Designing an antibody against a pyridoxamine 5'-phosphate oxidase family protein

The surface this antibody covers combines strands carrying exposed backbone groups, a patch of aromatic and small nonpolar side chains, and nearby loops and helices. It belongs to a pyridoxamine 5'-phosphate oxidase family protein from Bacillota. All structures and outcomes here are computed predictions, and none comes from an experiment.

Target sequence: MLTKKFKETLEYEGSVSLTSWGSDNHPHVTGTWISYLHLTNDERILAPAAGMHYLEEDIKVNDTIYLMLGVREVEGKNGYQGIGFRVSAKAKLISSGPDYAMMKEKYPFLRAVLELTPLEVEQLL

Starting antibody Fv: VH: QVQLQQSGPRLVRPSQTLSLTCAISGDFDDDAVYEWSWIRQSPSRGLEWLGRTFLNDEPNDDYAVSVKSRITVNPDTSRNQFTLQLNSVTPEDTALYYCARKDFDIDFFSEPSEYWGQGTLVTVSS VL: QSALTQPASVSGSPGQSITISCTGTSSDPRFGLRMSWYQQHPDKAPKVLLYELIPRQSGVSSRFSGSKSGNTASLTISGLQAEDQADYHCSSHAGGNKEVFGGGTKLTVL

In silico complex, binder last:
Amino acid sequence: MLTKKFKETLEYEGSVSLTSWGSDNHPHVTGTWISYLHLTNDERILAPAAGMHYLEEDIKVNDTIYLMLGVREVEGKNGYQGIGFRVSAKAKLISSGPDYAMMKEKYPFLRAVLELTPLEVEQLL
Amino acid sequence: QVQLQQSGPRLVRPSQTLSLTCAISGDFDDDAVYEWSWIRQSPSRGLEWLGRTFLNDEPNDDYAVSVKSRITVNPDTSRNQFTLQLNSVTPEDTALYYCARKDFDIDFFSEPSEYWGQGTLVTVSS
Amino acid sequence: QSALTQPASVSGSPGQSITISCTGTSSDPRFGLRMSWYQQHPDKAPKVLLYELIPRQSGVSSRFSGSKSGNTASLTISGLQAEDQADYHCSSHAGGNKEVFGGGTKLTVL
Repeated sequence: MLTKKFKETLEYEGSVSLTSWGSDNHPHVTGTWISYLHLTNDERILAPAAGMHYLEEDIKVNDTIYLMLGVREVEGKNGYQGIGFRVSAKAKLISSGPDYAMMKEKYPFLRAVLELTPLEVEQLL
Repeated sequence: QVQLQQSGPRLVRPSQTLSLTCAISGDFDDDAVYEWSWIRQSPSRGLEWLGRTFLNDEPNDDYAVSVKSRITVNPDTSRNQFTLQLNSVTPEDTALYYCARKDFDIDFFSEPSEYWGQGTLVTVSS
Repeated sequence: QSALTQPASVSGSPGQSITISCTGTSSDPRFGLRMSWYQQHPDKAPKVLLYELIPRQSGVSSRFSGSKSGNTASLTISGLQAEDQADYHCSSHAGGNKEVFGGGTKLTVL
């Protein structure tokens, strides 16, 4: 599901938007940077969570979130100089275990690890 | 404008406790991540990180191994301050002490920044 | 475990470019992006130039730039000026949590 092009994209910097929905009709949007993302061998995406309080509450009700990310340095479709992805994923917050310990070593400021299990990964460009 | 103002005694006797306070004024965002730390500097050791804390719902203190048995950092979020306590000091603890705050851009709430206090030269002597 | 090695001194003439290296022992290929650089003039607190997790600080001249290769981070100062004469320190998180400073590099502007 995570293609070679997706992995190549993570070698460059860009913003990542994260969108979540709770039980109401008000989506919440937060962000992070591509450089904070870690891919696991079993195709999960880990990110440090320092804030993300609305996302944390939303995923208790609806654990599907959407991500948008892209960079100019990687060639996308049809030779275009740039690439972008839309990702839907199951999200949960981890506060213990080996993934948490590894991420805490990398990002000491995190309060939890956002674990994303991709449901759909769409290359847009 | 963020400013860090240090206060505390400049002379401490051997075996006593060194106590320094760092007061932070300026912008504060409840959703931002702040690292609050202490660093000291001496001619023999250069810059030496002593410890830090993160105040983001999950207190996360860590200390340098060389001082871990003697050091405590005590945050006081109600007054936007934090205190260094270093117990059982010796002349080897004579140094210029700095406090610092690092702002992170992880959740886009703060501009990335690092602010240092003015420094306090602490002499440990009889 | 993790130690940061800097040259004790470097020198350059006004208008030249100089590079200061900082070498660690970490095996994580992204760990070099987490190196920070500080400038310290005599009797002054260190001033951050480049953050380990953050772009160049606002108000820092574009003459200061950073790069990495493996376990080595480099600070480059282009268009060297007399005011650049100072001590330069690098730092990184050793073992993921504990910050470690390099020994410092004295830059002399000839």

HC and LC mark the antibody's heavy and light chains, each numbered sequentially. At the start, the third heavy-chain binding loop, CDR-H3, places HC I106 against target Y36, P48, A50 and F109, and HC F108 against target S15, G31, T32 and W33. CDR-H2 and the light chain gather around target P108. Each round mutates the template, the best design so far, and is compared with it.

1. What does HC F104Y+I106K+S110G do? HC F104 rests on target F109, HC I106 covers the nonpolar patch, and HC S110 has no lasting contact. Predicted affinity increases, and this variant becomes the template. The antibody shifts: HC Y104 stays on target F109, HC K106 only grazes target M52, and HC G110 brushes target W33 and Y36. HC D105 loses its hydrogen bonds to target W33, but HC D107 and HC F109 now pair backbone to backbone with target G31. That strand-like pairing may explain the gain, though no single mutation can be credited.

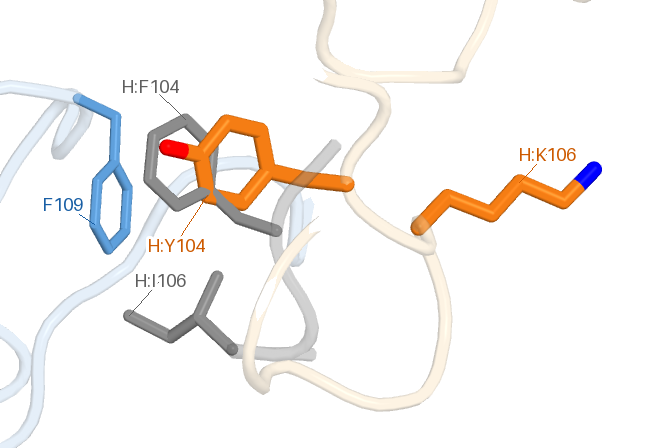
HC I106K and F104Y near target F109, with the old binder overlaid on the new pose, old side chains in gray, new ones in orange and target residues in blue. These views use one predicted model apiece and draw its polar contacts as dashes; the discussion ignores those that don't recur across predictions.

2. How does HC V33I+F54I+E111F fare? HC V33 touches target A50, HC F54 lies against target P108 and F109, and HC E111 hydrogen-bonds to target Y36. The calculation disfavors the combination. In a shifted pose, both isoleucines keep their predecessors' partners, while HC F111 leans on target W33. Losing the bond to target Y36 could be the cost, but the three effects cannot be separated.

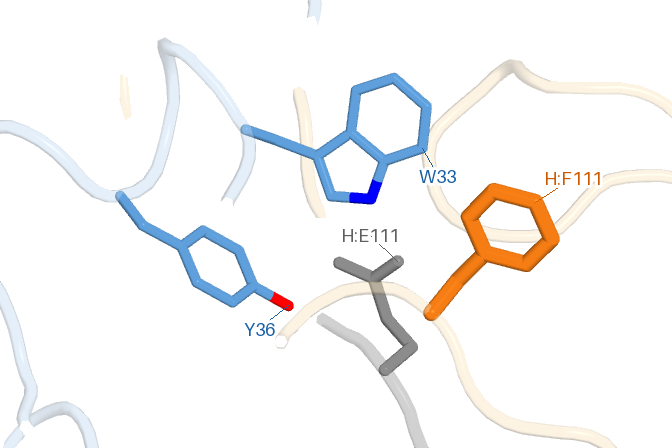
HC E111F beside target W33 and Y36.

3. What follows from LC G96W, at a glycine that just reaches target E105? The mutation is expected to reduce affinity. Tryptophan makes the same glancing contact, while HC N60 loses a hydrogen bond to target K104 and HC D57 comes near the like-charged target E56. The large ring seems to earn little, and these indirect changes may outweigh new contacts made by HC N56.

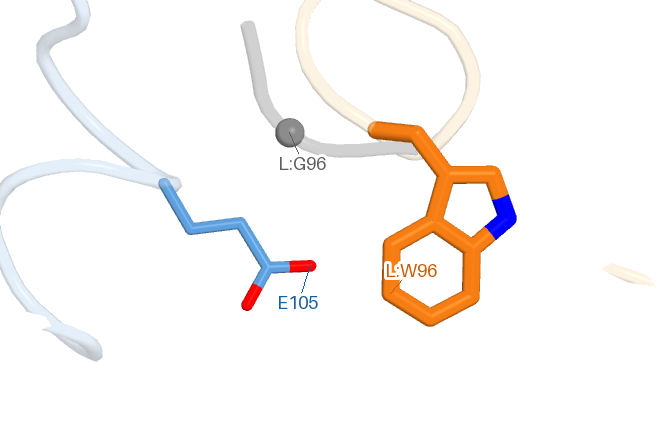
LC G96W beside target E105.

4. Does the side chain matter in HC D107G, where the aspartate bonds to target G31 through its backbone? Predicted affinity decreases sharply, and the antibody can no longer be placed reliably. Glycine has the same backbone groups but is much more flexible, so the aspartate probably helps hold the loop in shape for pairing.

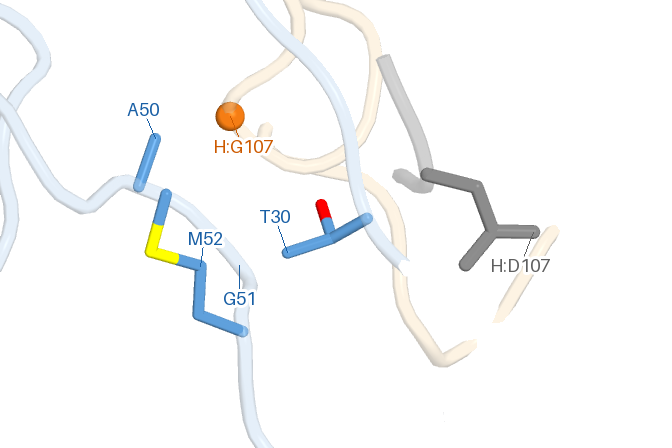
HC D107G overlaid on the template pose, with target T30, A50, G51 and M52.

5. What happens with HC G110Y, at a glycine lightly touching target W33 and Y36? This variant is strongly disfavored by the calculation, which settles on no dependable complex. Aromatic neighbors do not guarantee space for another ring. The loop may pass too close to the target here, or need a bend that glycine makes easily.

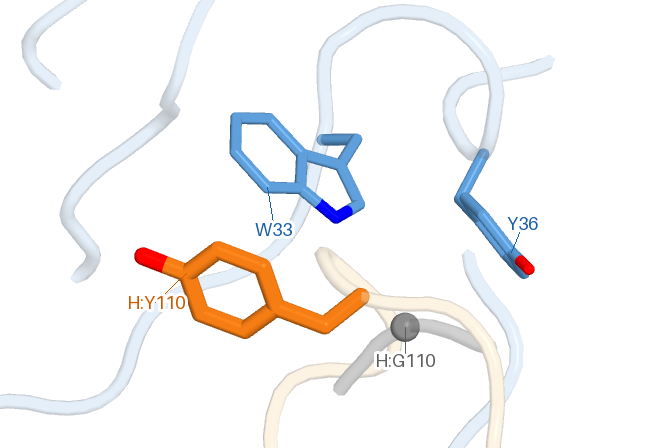
HC G110Y overlaid on the template pose, with target W33 and Y36.

6. What is the effect of HC Y104S, which replaces a ring resting on target F109? It is expected to reduce affinity greatly. The binding mode becomes uncertain, so no new contacts can be assigned. Serine keeps a hydroxyl but lacks tyrosine's reach and broad face, which likely support both the target contact and the loop.

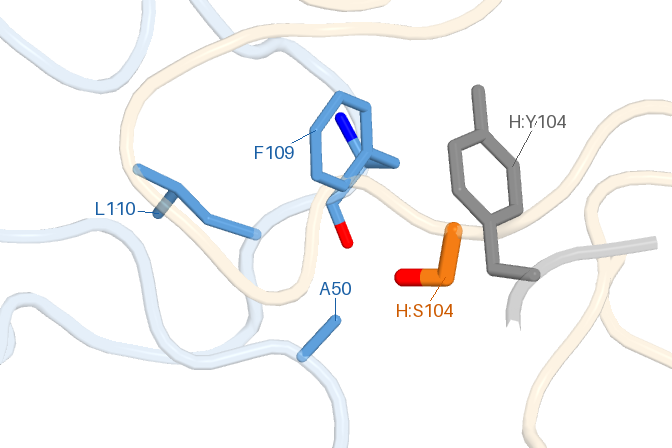
HC Y104S overlaid on the template pose, with target A50, F109 and L110.

7. How does HC N56D + LC H93D+G96F compare? HC N56 has no consistent partner, LC H93 sits against target P108, and LC G96 skims target E105. There is a large decrease in predicted affinity. HC D56 only brushes target R111, LC D93 loses hold of the proline, and LC F96 adds no real packing. A carboxylate is plausibly a poor neighbor for the proline ring, although any of these mutations could contribute.

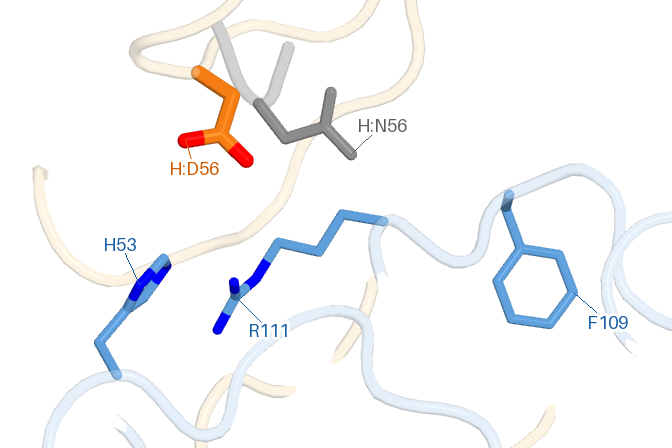
HC N56D near target H53, F109 and R111.

8. What comes of HC E35I, at a glutamate in only marginal contact with target F109? The calculation strongly disfavors it and yields no trustworthy pose. So faint a contact does not explain the result. The glutamate may instead support the binding loops through polar interactions within the antibody.

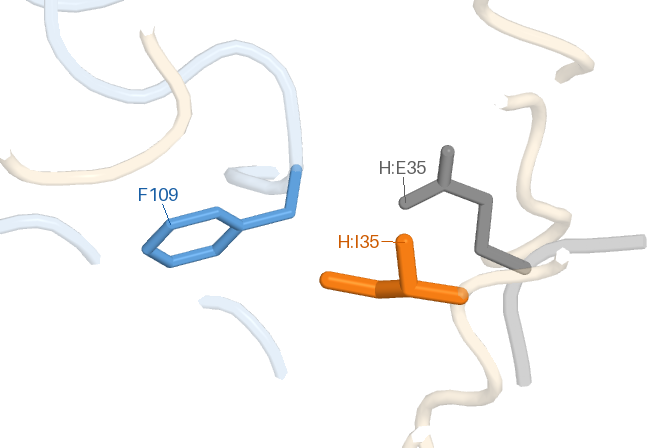
HC E35I near target F109.

9. Where does HC E111R + LC L33I+R34H lead? HC E111 bonds to target Y36, while LC L33 and R34 lie against target K106 and Y107, respectively. Predicted affinity decreases. The antibody moves, putting HC R111 on target W33, LC I33 on target Y12 and LC H34 on target Y36. These contacts apparently fail to repay those given up, including that of HC Y104 with target F109.

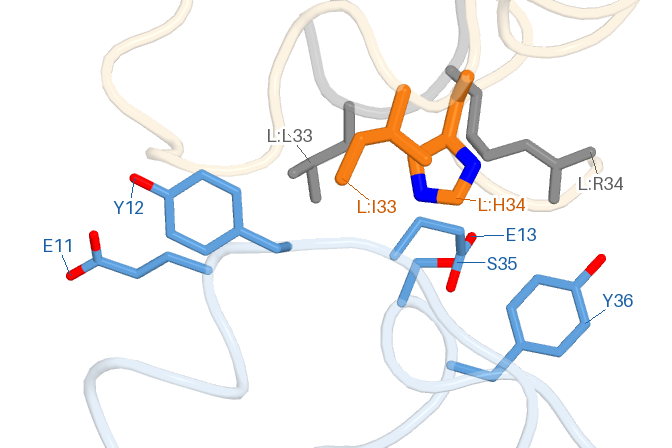
LC R34H and L33I near target Y12, E13 and Y36, with the old binder overlaid on the new pose.

10. What does HC V33L+F108Y + LC R34A change? HC V33 meets target A50, HC F108 covers target S15, G31, T32 and W33, and LC R34 touches target Y107. Together the mutations are expected to reduce affinity substantially, and no clear binding arrangement emerges. The added hydroxyl may fit poorly against the strand, but the larger leucine or the missing arginine could also be responsible.

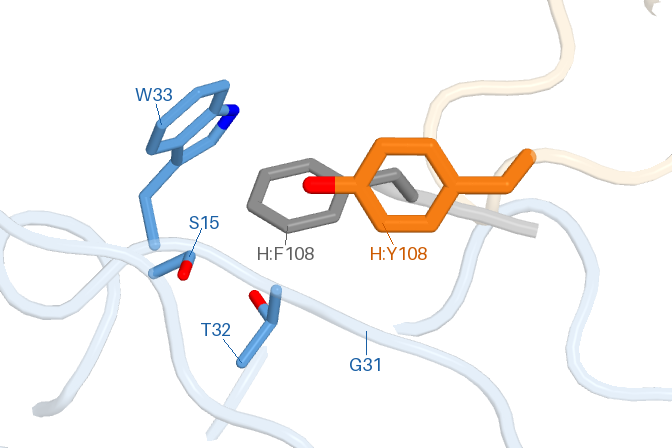
HC F108Y against target S15, G31, T32 and W33.

11. How does the interface respond to HC F109A? This phenylalanine bonds through its backbone to target G31 and T32, and its ring contacts target Y36, P48, A50 and F109. Predicted affinity increases markedly, making this the new template. Alanine keeps the backbone bonds and still touches target F109. New backbone hydrogen bonds link HC K106 to target G51 and HC G110 to target Y36, although some contacts outside CDR-H3 disappear. The ring probably crowded the patch, and removing it lets the loop settle.

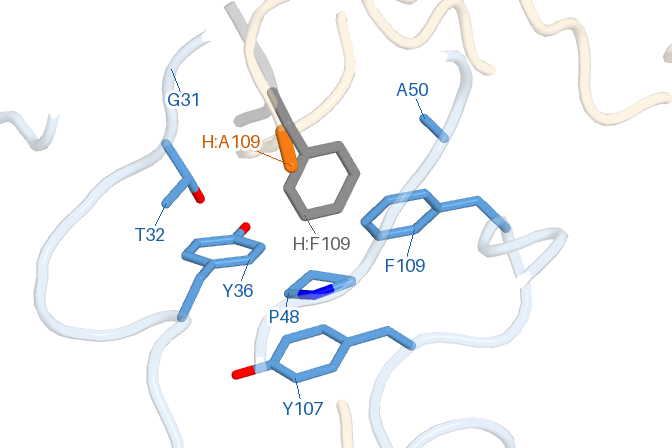
HC F109A among target G31, T32, Y36, P48, A50 and F109.

12. What about HC E111L, where glutamate lies against target Y36 and bonds to it through both side chain and backbone? Leucine is disfavored by the calculation. It makes only faint contact with target W33 and Y36, and the hydrogen bonds are gone. Tyrosine and tryptophan carry hydrogen-bond donors, which may explain why an acceptor suits this aromatic spot.

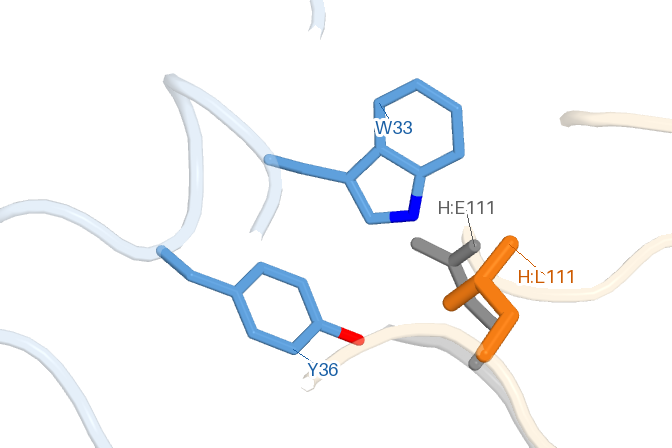
HC E111L beside target W33 and Y36.

13. What results from HC G110F, now that the glycine's backbone bonds to target Y36? Predicted affinity decreases steeply, and the complex has no well-defined geometry. Phenylalanine behaves as tyrosine does in round 5, suggesting that the trouble is ring bulk or lost backbone freedom rather than the hydroxyl.

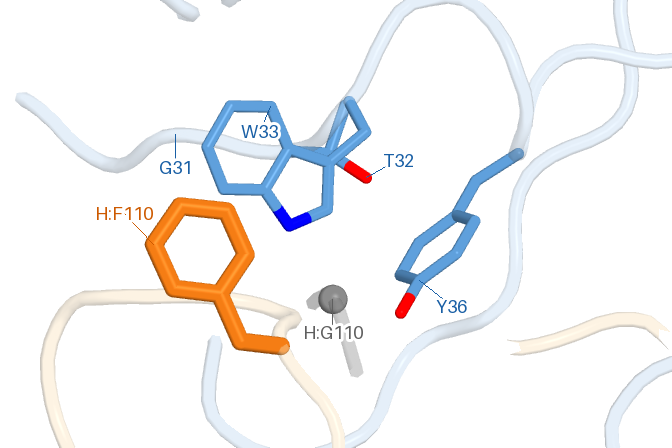
HC G110F near target G31, T32, W33 and Y36.

14. How does HC Y104F+A109V+E111I turn out? HC Y104 and A109 both touch target F109, the alanine also bonds to target G31 and T32, and HC E111 bonds to target Y36. The set is heavily disfavored by the calculation. HC F104 keeps its contact, HC V109 additionally reaches target Y36 and P48, and HC I111 retains only the backbone bond. Renewed crowding and the lost carboxylate are both plausible causes, and light-chain packing on target E105 and K106 is lost too.

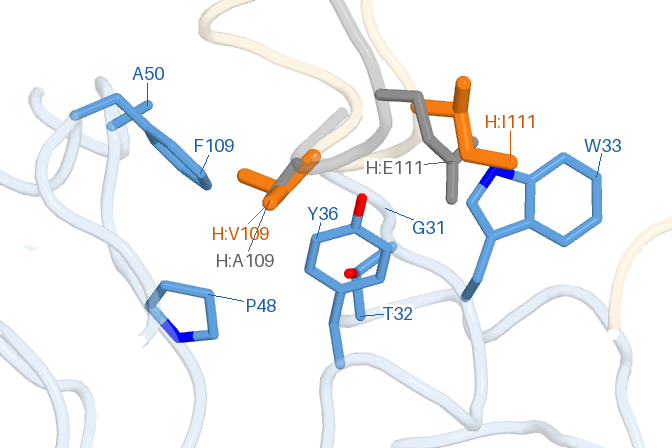
HC A109V and E111I near target G31, T32, Y36, P48 and F109.

15. What does HC F54I do alone, replacing the ring against target P108 and F109? It is expected to enhance affinity and is carried into the template. Isoleucine keeps both partners. HC N56 gains a bond to the backbone of target A50 and contact with target R111, while HC N60 bonds to the backbone of target P108. The smaller side chain may let CDR-H2 sit closer. The same mutation is part of the disfavored set in round 2, on an earlier template, so a combination's outcome need not hold for each member.

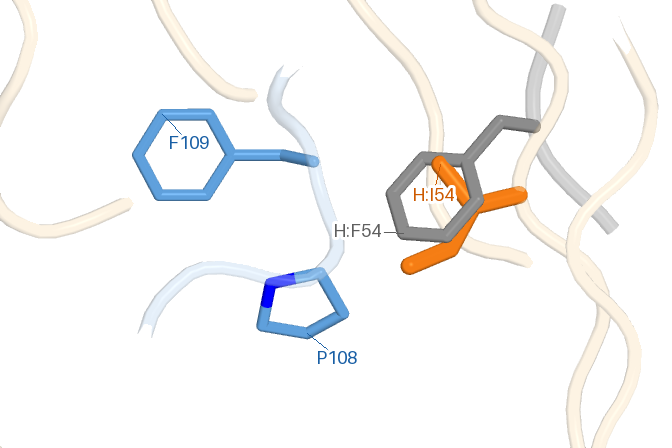
HC F54I against target P108 and F109.

16. What is the consequence of HC F108K, at the ring covering target S15, G31, T32 and W33? Predicted affinity decreases greatly. Lysine leaves that surface and scarcely reaches target A50. The pose changes, giving LC R30 new bonds to the target backbone but breaking the salt bridge between HC D57 and target R111. A flexible, charged side chain presumably cannot replace a flat ring over the space left by a glycine.

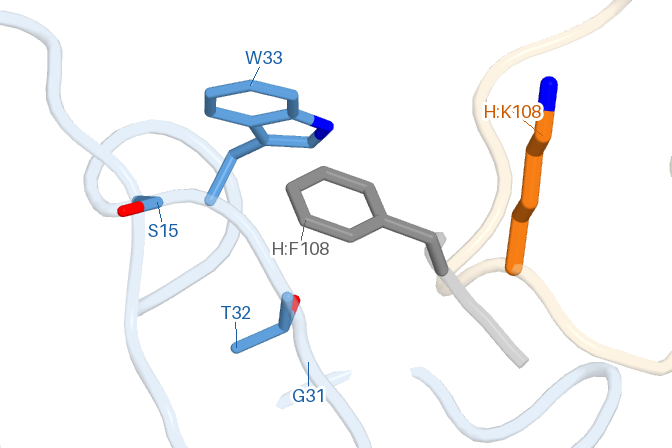
HC F108K with target S15, G31, T32 and W33.

The best design overall is the template from round 15, carrying HC F54I+F104Y+I106K+F109A+S110G and an unchanged light chain. Its interface is modelled with confidence, and the calculation strongly favors it over the start.

Final sequence: VH: QVQLQQSGPRLVRPSQTLSLTCAISGDFDDDAVYEWSWIRQSPSRGLEWLGRTILNDEPNDDYAVSVKSRITVNPDTSRNQFTLQLNSVTPEDTALYYCARKDYDKDFAGEPSEYWGQGTLVTVSS VL: QSALTQPASVSGSPGQSITISCTGTSSDPRFGLRMSWYQQHPDKAPKVLLYELIPRQSGVSSRFSGSKSGNTASLTISGLQAEDQADYHCSSHAGGNKEVFGGGTKLTVL

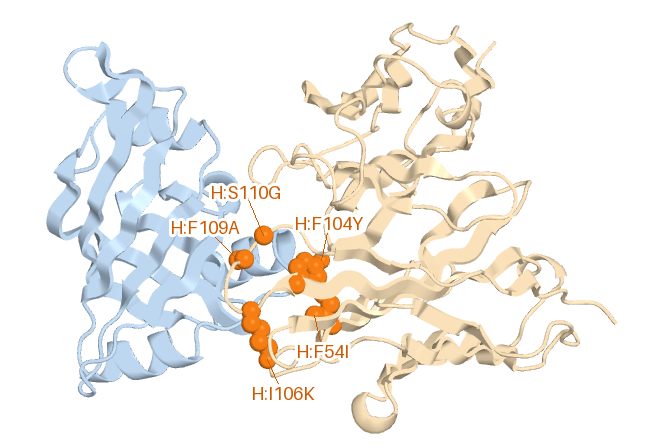
The whole final complex, with the target in pale blue, the binder in pale orange and side chains that differ from the start as orange spheres.

Against this target, the predictions favor a CDR-H3 whose backbone, from HC K106 to G110, hydrogen-bonds to target T30, G31, T32, Y36 and G51. Aromatic rings suit HC 104, against target F109, and HC 108, where phenylalanine covers the strand around target G31. Small residues suit the next positions, with alanine at HC 109 and glycine at HC 110. Aspartate at HC 107 appears to support the loop, and glutamate at HC 111 offers a polar partner to target W33 and Y36.

Around target P108 and F109, the predictions prefer a compact hydrophobic isoleucine at HC 54. Beside it, HC N56 and N60 bond to the target backbone and HC D57 pairs with target R111, while LC F31, R34 and N97 line the stretch from target M102 to P108.

The calculations argue against rings at HC 109 or 110, lysine at HC 108, serine at HC 104, glycine at HC 107, nonpolar replacements for HC E35 or E111, and bulk at LC 96. Overall, they favor side chains that leave room for backbone hydrogen bonds, with large rings kept where the surface accommodates them.